Biochemist: How does a nanobody grip a site where arginines and aspartates crowd around a small nonpolar patch? The target is adenylate kinase from Thermobifida fusca: MRVVLVGPPGAGKGTQAQILASKLSIPKVSTGDIFRANVSGGTELGKKAQAYMDRGDLVPDEITNAMVRDRLAEDDARAGFLLDGFPRNLAQAETLDEMLADLGVKLDVVLELVVDEEEVIRRLAERARIDNRSDDNEETIRHRLVVYREQTAPLVSFYEKRGLLEKIDAVGPIEEVTQRAMTALKSRA

The starting nanobody, numbered sequentially rather than by an antibody scheme, is: QLQLVESGGGLVQAGGSMRLSCAASRNYFPDDMGWHRQAPGKQRELVAKIDWESIEYADSVKGRFTISRDNTKNTVYLQMNSLKVEDTAVYYCAARKEDEPDRYWGQGTQVTVSS

Computed backbone of the complex, before any changes:
């Protein structure tokens, strides 16, 4: 099964990605994992990416796309994968379609973790108070959620028009969110 | 566990430069790393953040500060140029894994800009 996972800050995306990938017996493929593997492995792509970061420059999409392509071509990803953190924009989504076509495969589903924004704000503010950590205030959290929504709308629309999108209520205990996601995935099997 | 160790703070005259460093544990590569600062009587604010694909700066430091990341040393740097008295604060290194809400914080390093 070939899955893309999207979701806003505070939705528990990384936790769900790990659990779902384990339950499906497929690799979790995250942008962070791909960069870490290339940099620590000293690949040519890893060296190129590091040179940009050393200068304080953005890593070009061409490098990121090449790393993703190499990762999806590996043997453990042949039967499926869960992508977390890629694609992040419409251009990357179109590139992913091209990569998968070159491999003779297609996406099966895009899971969108949907949050109640006011509940996420309340929970993050309460956690900061309990943990005595004041790294974000309510206004900052609201802004990040608005930015996320505006940046991902074209991406979500792209997959929705293709009949690939499943919206998952991400509010509640981790296990309940996992069950909703698994139910949606089974409906697509 | 993830540990963050800051270095490089101190006293500098206005118009001067300073470079902060923050090393993360070798066995863990955070997805984003950055710097926040807290001036006396103010809330902690983002200064700069770098992840795998993006860099973000506070408006007050754009063009003067540069964040960079050496993943071979698991270290993030903040090059601070054209320093102003208003930049006086405790600077905290921060790191986060995979869009999770929780951040890991260093102990902070004092930067004092004298007129």
């Amino acid at each position: 099964m070939r899955v893309v996972l999207v979701g806003p800050p505070g939705a528990g995306k990384g936790t769900q990605a790990q659990i779902l990938a384990s339950k499906l017996s497929i690799p979790k493929v995250s942008t962070g994992d791909i960069f870490r593997a290339n940099v620590s492995g000293g690949t040519e792509l890893g060296k190129k990416a590091q040179a940009y970061m050393d200068r304080g420059d953005l890593v070009p999409d061409e490098i990121t796309n090449a790393m993703v392509r190499d990762r999806l071509a590996e043997d453990d990803a042949r039967a499926g994968f869960l992508l977390d953190g890629f694609p992040r924009n419409l251009a990357q989504a179109e590139t992913l379609d091209e990569m998968l076509a070159d491999l003779g495969v297609k996406l099966d589903v895009v899971l969108e973790l949907v949050v109640d924004e006011e509940e996420v704000i309340r929970r993050l503010a309460e956690r900061a108070r309990i943990d005595n950590r004041s790294d974000d205030n309510e206004e900052t959290i609201r802004h990040r959620l608005v930015v996320y929504r505006e940046q991902t709308a074209p991406l979500v629309s792209f997959y929705e028009k293709r009949g690939l999108l499943e919206k998952i209520d991400a509010v509640g205990p981790i296990e309940e969110v996992t069950q909703r996601a698994m139910t949606a995935l089974k409906s697509r099997a | 566990q993830l540990q963050l160790v800051e270095s490089g703070g101190g006293l500098v005259q206005a118009g001067g430069s300073m470079r902060l460093s923050c090393a993360a544990s070798r066995n863990y590569f955070p997805d984003d790393m950055g710097w926040h600062r807290q001036a006396p009587g103010k809330q902690r604010e983002l200064v700069a953040k770098i992840d795998w694909e993006s860099i973000e700066y506070a408006d007050s430091v754009k063009g003067r500060f540069t964040i960079s990341r050496d993943n071979t040393k698991n270290t993030v740097y903040l090059q601070m140029n054209s320093l102003k008295v208003e930049d006086t604060a405790v600077y905290y290194c921060a790191a986060r894994k995979e869009d999770e809400p929780d951040r890991y914080w260093g102990q902070g390093t004092q930067v004092t800009v004298s007129s």

Structural biologist: It must match charges while covering that patch. Binder Trp52 rests against target Phe35 and Met53, while CDR3 reaches among charged residues. All structures and binding effects here come from calculation, not experiment.

Biochemist: Binder Ile55, in CDR2, lies against target Gly56, Asp57 and Leu58. What does Ile55Asn do?

Structural biologist: Predicted affinity holds steady. Asparagine still touches target Leu58 and hydrogen-bonds to the Gly56 backbone, perhaps offsetting lost packing. The start remains our baseline.

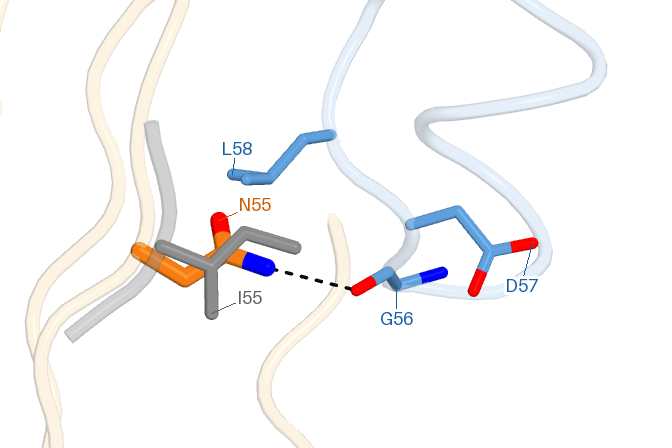
Ile55Asn beside target Gly56, Asp57 and Leu58, with the old side chain gray, the new orange and target residues blue. These views use one predicted model apiece and draw its polar contacts as dashes; the discussion ignores those that don't recur across predictions.

Biochemist: And Ile55His, against the same loop?

Structural biologist: Probably a predicted loss, so isoleucine stays. Histidine makes the same contacts as asparagine, so these don't explain the difference.

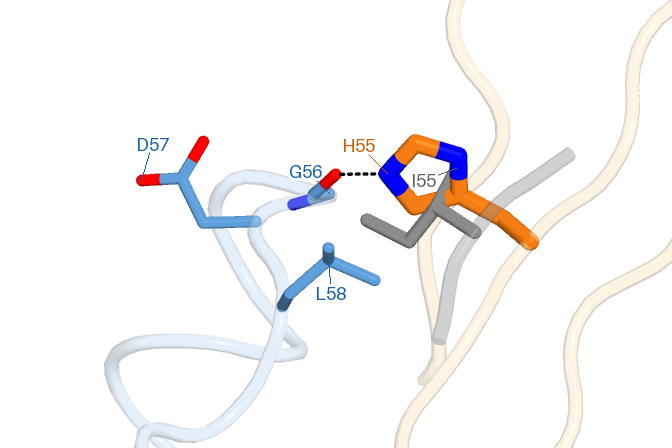
Ile55His beside target Gly56, Asp57 and Leu58.

Biochemist: CDR3's Arg103 forms salt bridges with target Asp135 and Asp136, near Arg144. What about Arg103Lys?

Structural biologist: Affinity is expected to stay similar, and the baseline stands. Lysine loses both bridges and rests against target Arg133, which binder His36 now hydrogen-bonds, possibly compensating.

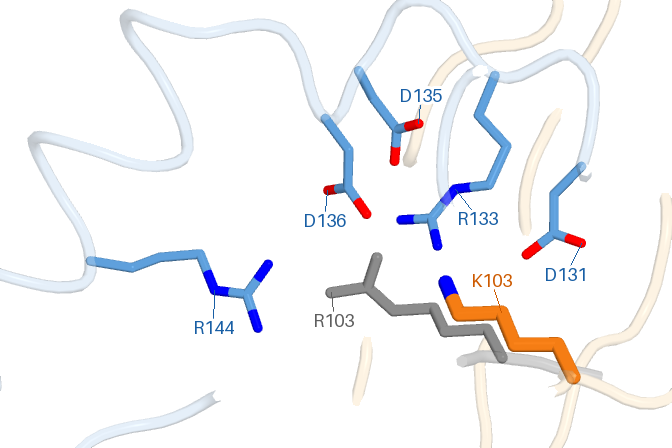
Arg103Lys with target Arg133, Asp135, Asp136 and Arg144.

Biochemist: CDR2's Ser54 grazes target Leu58, and CDR3's Pro101 contacts target Leu124. How does Ser54Asp/Pro101Glu fare?

Structural biologist: Predicted affinity increases, making this variant the baseline. Binder Asp54 pairs with target Arg88, while Glu101 pairs with target Arg123 and touches Gly10. Matching acids to arginines plausibly helps, though neither replacement can be credited alone.

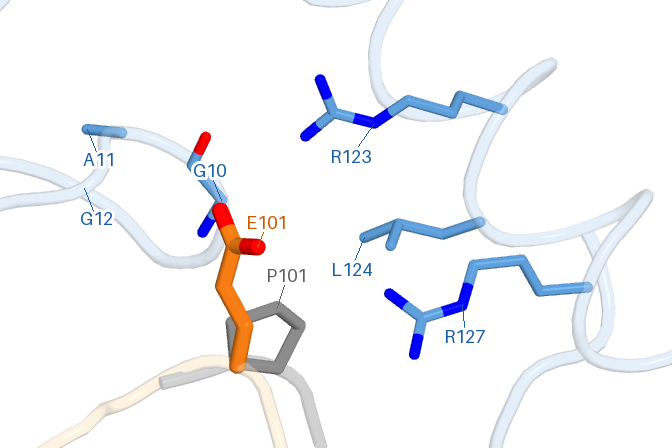
Pro101Glu with target Gly10, Arg123 and Leu124.

Biochemist: Glu101Phe/Arg103Gln replaces the binder's partners for target Arg123, Asp135 and Asp136. What follows?

Structural biologist: Little change in predicted binding, so neither is kept. The nanobody shifts, Gln103 makes scant contact, and Phe101 nestles among target residues including Pro9, Leu124 and Ile141. Nonpolar burial may balance the missing salt bridges.

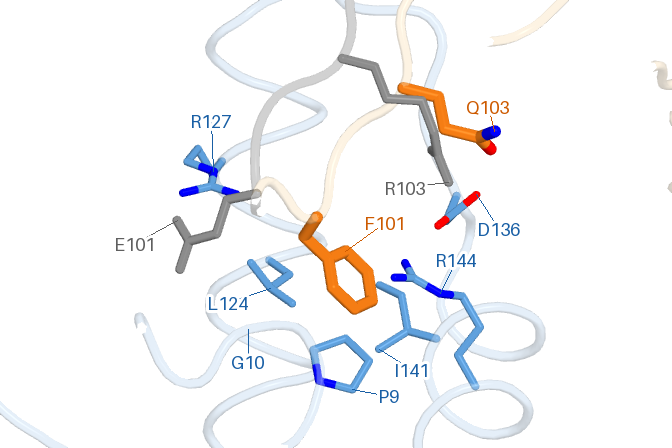
Glu101Phe/Arg103Gln with target Pro9, Leu124, Asp136, Ile141 and Arg144.

Biochemist: What about Ile55Ala, where isoleucine covers the target loop from Gly56 to Leu58?

Structural biologist: That is expected to reduce affinity sharply, and it is dropped. Alanine hardly reaches the loop, suggesting a methyl group is too small. Binder Glu98 also loses its salt bridges, so the cost may not be purely local.

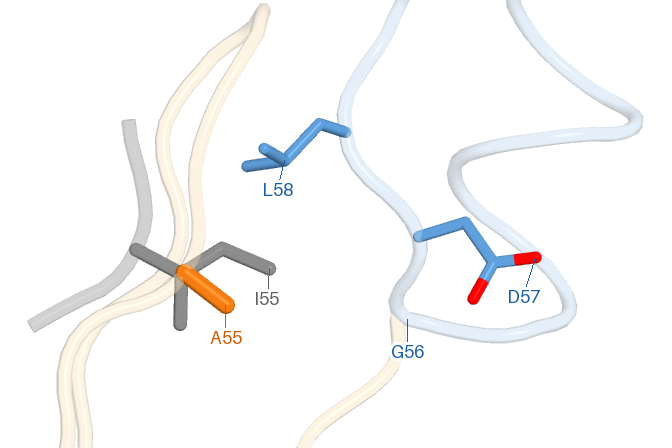
Ile55Ala beside target Gly56, Asp57 and Leu58.

Biochemist: In the baseline, CDR3's Glu98 pairs with target Lys28 and Arg36, close to Asp33. What does Glu98Asp do?

Structural biologist: It is predicted to boost binding and joins the baseline. The shorter acid has no persistent target contact. Retreating from target Asp33 may relieve enough repulsion to outweigh the lost bridges.

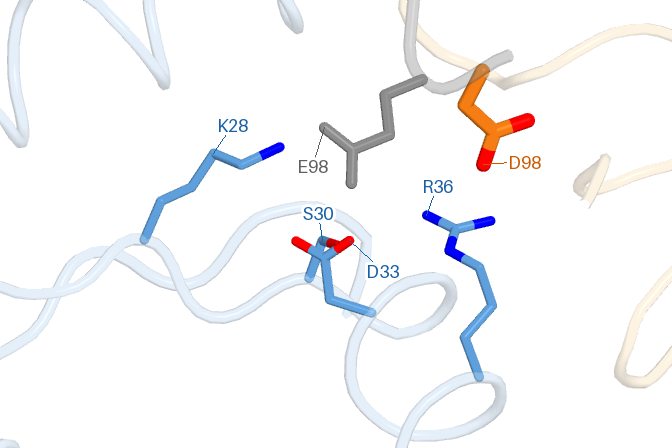
Glu98Asp with target Lys28, Asp33 and Arg36.

Biochemist: CDR1's Phe29 touches target Arg36 and hydrogen-bonds to it through the backbone. CDR2's Glu53 contacts target Phe35 and Thr64 and pairs with Arg88. What of Phe29Asp/Glu53Ile?

Structural biologist: Predicted affinity is about level, leaving the baseline in place. Binder Asp29 preserves both Arg36 contacts, and Ile53 lies against target Thr31 and Arg88. Packing may substitute for the salt bridge, or the replacements may offset each other.

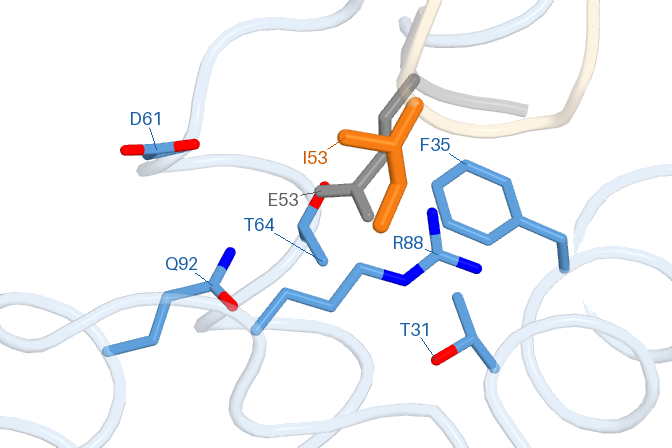
Glu53Ile with target Thr31, Phe35, Thr64 and Arg88.

Biochemist: CDR1's Asp31 forms a salt bridge with target Arg36. And Asp31Gln?

Structural biologist: Predicted affinity decreases, so aspartate stays. Neutral glutamine only brushes Arg36. The charge pair seems to matter, since new contacts from binder Tyr28 to that arginine don't rescue the variant.

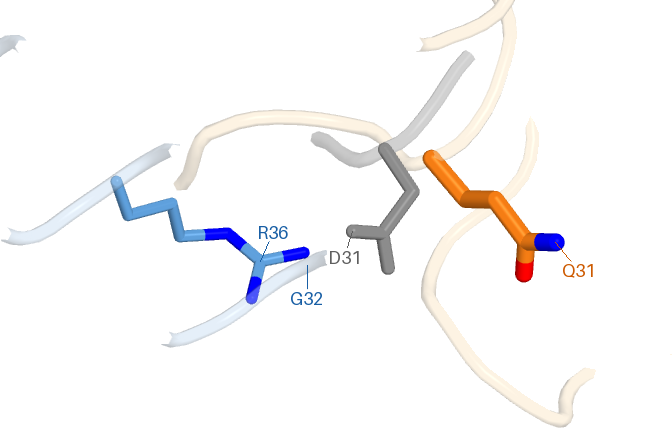
Asp31Gln with target Gly32 and Arg36.

Biochemist: Consider Ile55Ala/Asp102Trp. Binder Ile55 covers the target's Leu58 loop, while CDR3's Asp102 just skims target Arg127.

Structural biologist: A slight predicted loss, and neither is retained. Alanine again gives up packing, while Trp102 hydrogen-bonds to target Asp135 and, through its backbone, Arg133. Tryptophan may cushion the loss, but the baseline has changed since Ile55Ala alone.

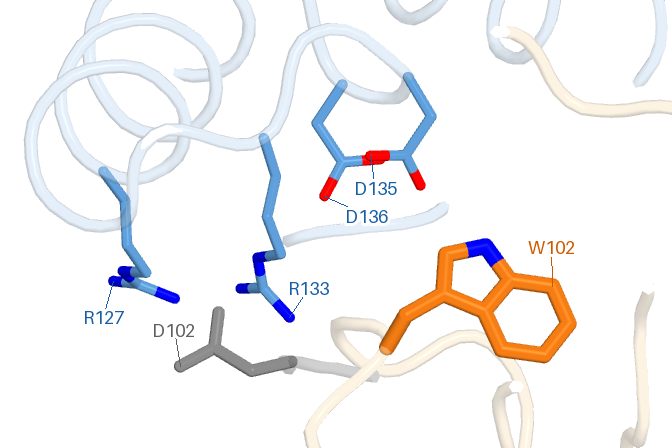
Asp102Trp with target Arg127, Arg133 and Asp135.

Biochemist: CDR3's Asp99 has only glancing contact with target Gly14 and Gln18. How about Asp99Tyr?

Structural biologist: It is predicted to diminish binding and is set aside. Tyrosine merely grazes target Arg127, so the contacts offer no clear explanation.

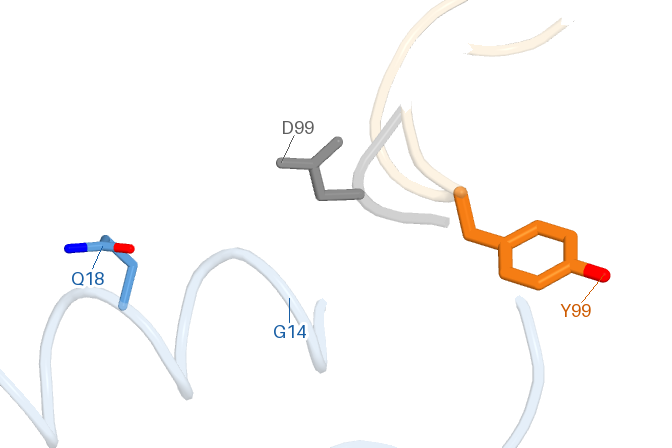
Asp99Tyr with target Gly14 and Gln18.

Biochemist: What happens with Phe29Glu, where phenylalanine leans on target Arg36?

Structural biologist: Expected affinity hardly moves, so the baseline holds. Glutamate retains the packing and backbone hydrogen bond and adds a salt bridge to Arg36. The cost of stripping water from the charges may cancel that benefit.

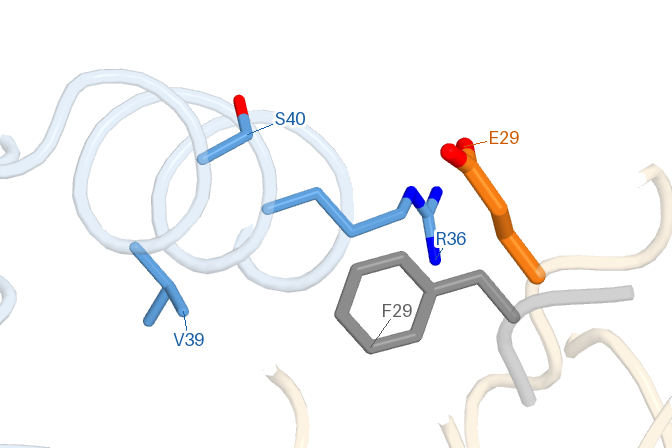
Phe29Glu with target Arg36, Val39 and Ser40.

Biochemist: And Phe29Ile, beside that same arginine?

Structural biologist: It is expected to enhance affinity and is carried forward. Isoleucine keeps the same contacts, while binder Tyr28 now touches and hydrogen-bonds to target Arg36. The branched side chain may help position CDR1.

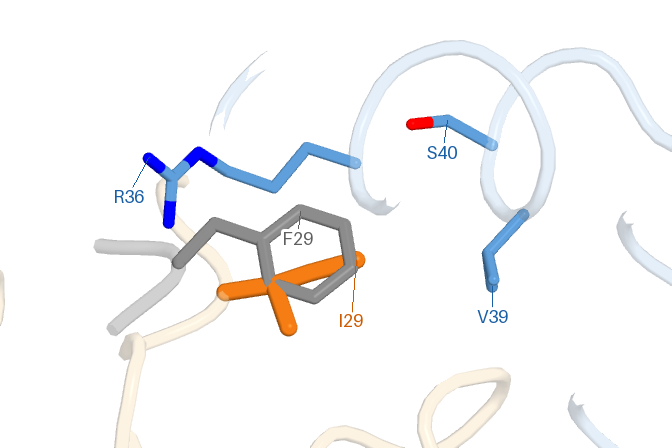
Phe29Ile with target Arg36, Val39 and Ser40.

Biochemist: Binder Ile29 now holds target Arg36, and CDR3's Arg96 sits near the like-charged target Arg144. What does Ile29Lys/Arg96Trp give?

Structural biologist: A predicted loss, so both are discarded. Trp96 finds no lasting partner. Lys29 still touches target Arg36 but loses the backbone hydrogen bond, and binder Tyr28 lets go. Repulsion between lysine and arginine is plausible, though either replacement could be responsible.

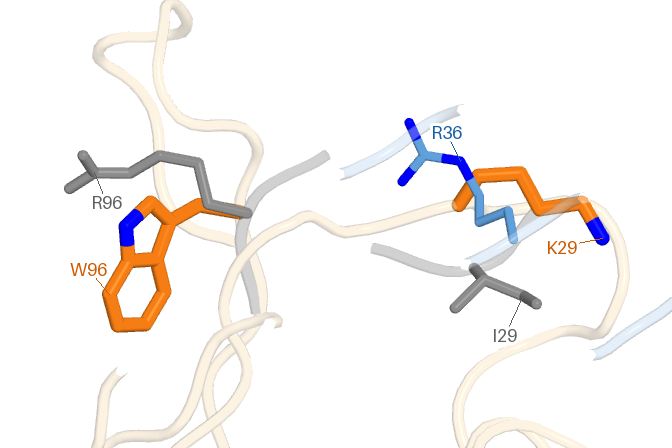
Ile29Lys/Arg96Trp with target Arg36, the old binder superimposed on the new pose.

Biochemist: Which variant ranks highest overall?

Structural biologist: Phe29Ile/Ser54Asp/Glu98Asp/Pro101Glu, with a large predicted gain over the start and a confidently modelled interface: QLQLVESGGGLVQAGGSMRLSCAASRNYIPDDMGWHRQAPGKQRELVAKIDWEDIEYADSVKGRFTISRDNTKNTVYLQMNSLKVEDTAVYYCAARKDDEEDRYWGQGTQVTVSS

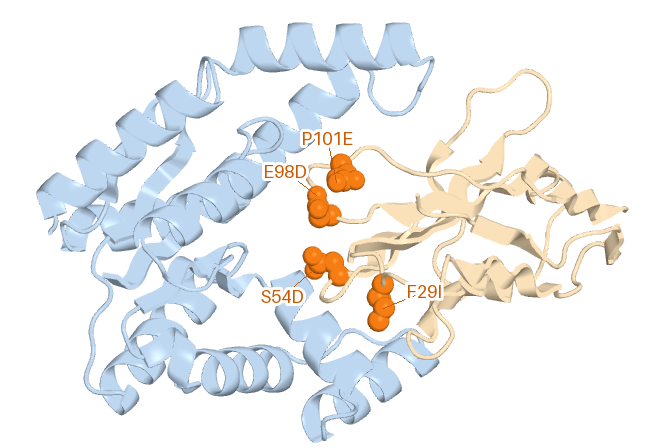
The final complex, target pale blue and binder pale orange, with side chains that differ from the start as orange spheres.

Biochemist: So what does this target want from a binder?

Structural biologist: The predictions favor nonpolar packing flanked by well-placed acids. Binder Trp52 covers target Phe35 and Met53, and framework Arg69 and Asn71 hydrogen-bond to target Gln50, though no variant tests these positions. Binder position 55 needs to reach the target's Leu58 loop, with isoleucine or asparagine. Around target Arg36, the preferred binder residues are Tyr28, a branched Ile29 and an acidic Asp31.

Acids at binder positions 54 and 101 are favored together, although only Asp54 keeps its salt bridge, to target Arg88, in the final model. Position 98 prefers the shorter acid. Binder Arg103 pairs with target Asp135 and Asp136 but appears replaceable, so a salt bridge alone promises no predicted gain.

On the binder, the predictions argue against alanine and probably histidine at 55, glutamine at 31, tyrosine at 99, and lysine at 29 combined with tryptophan at 96.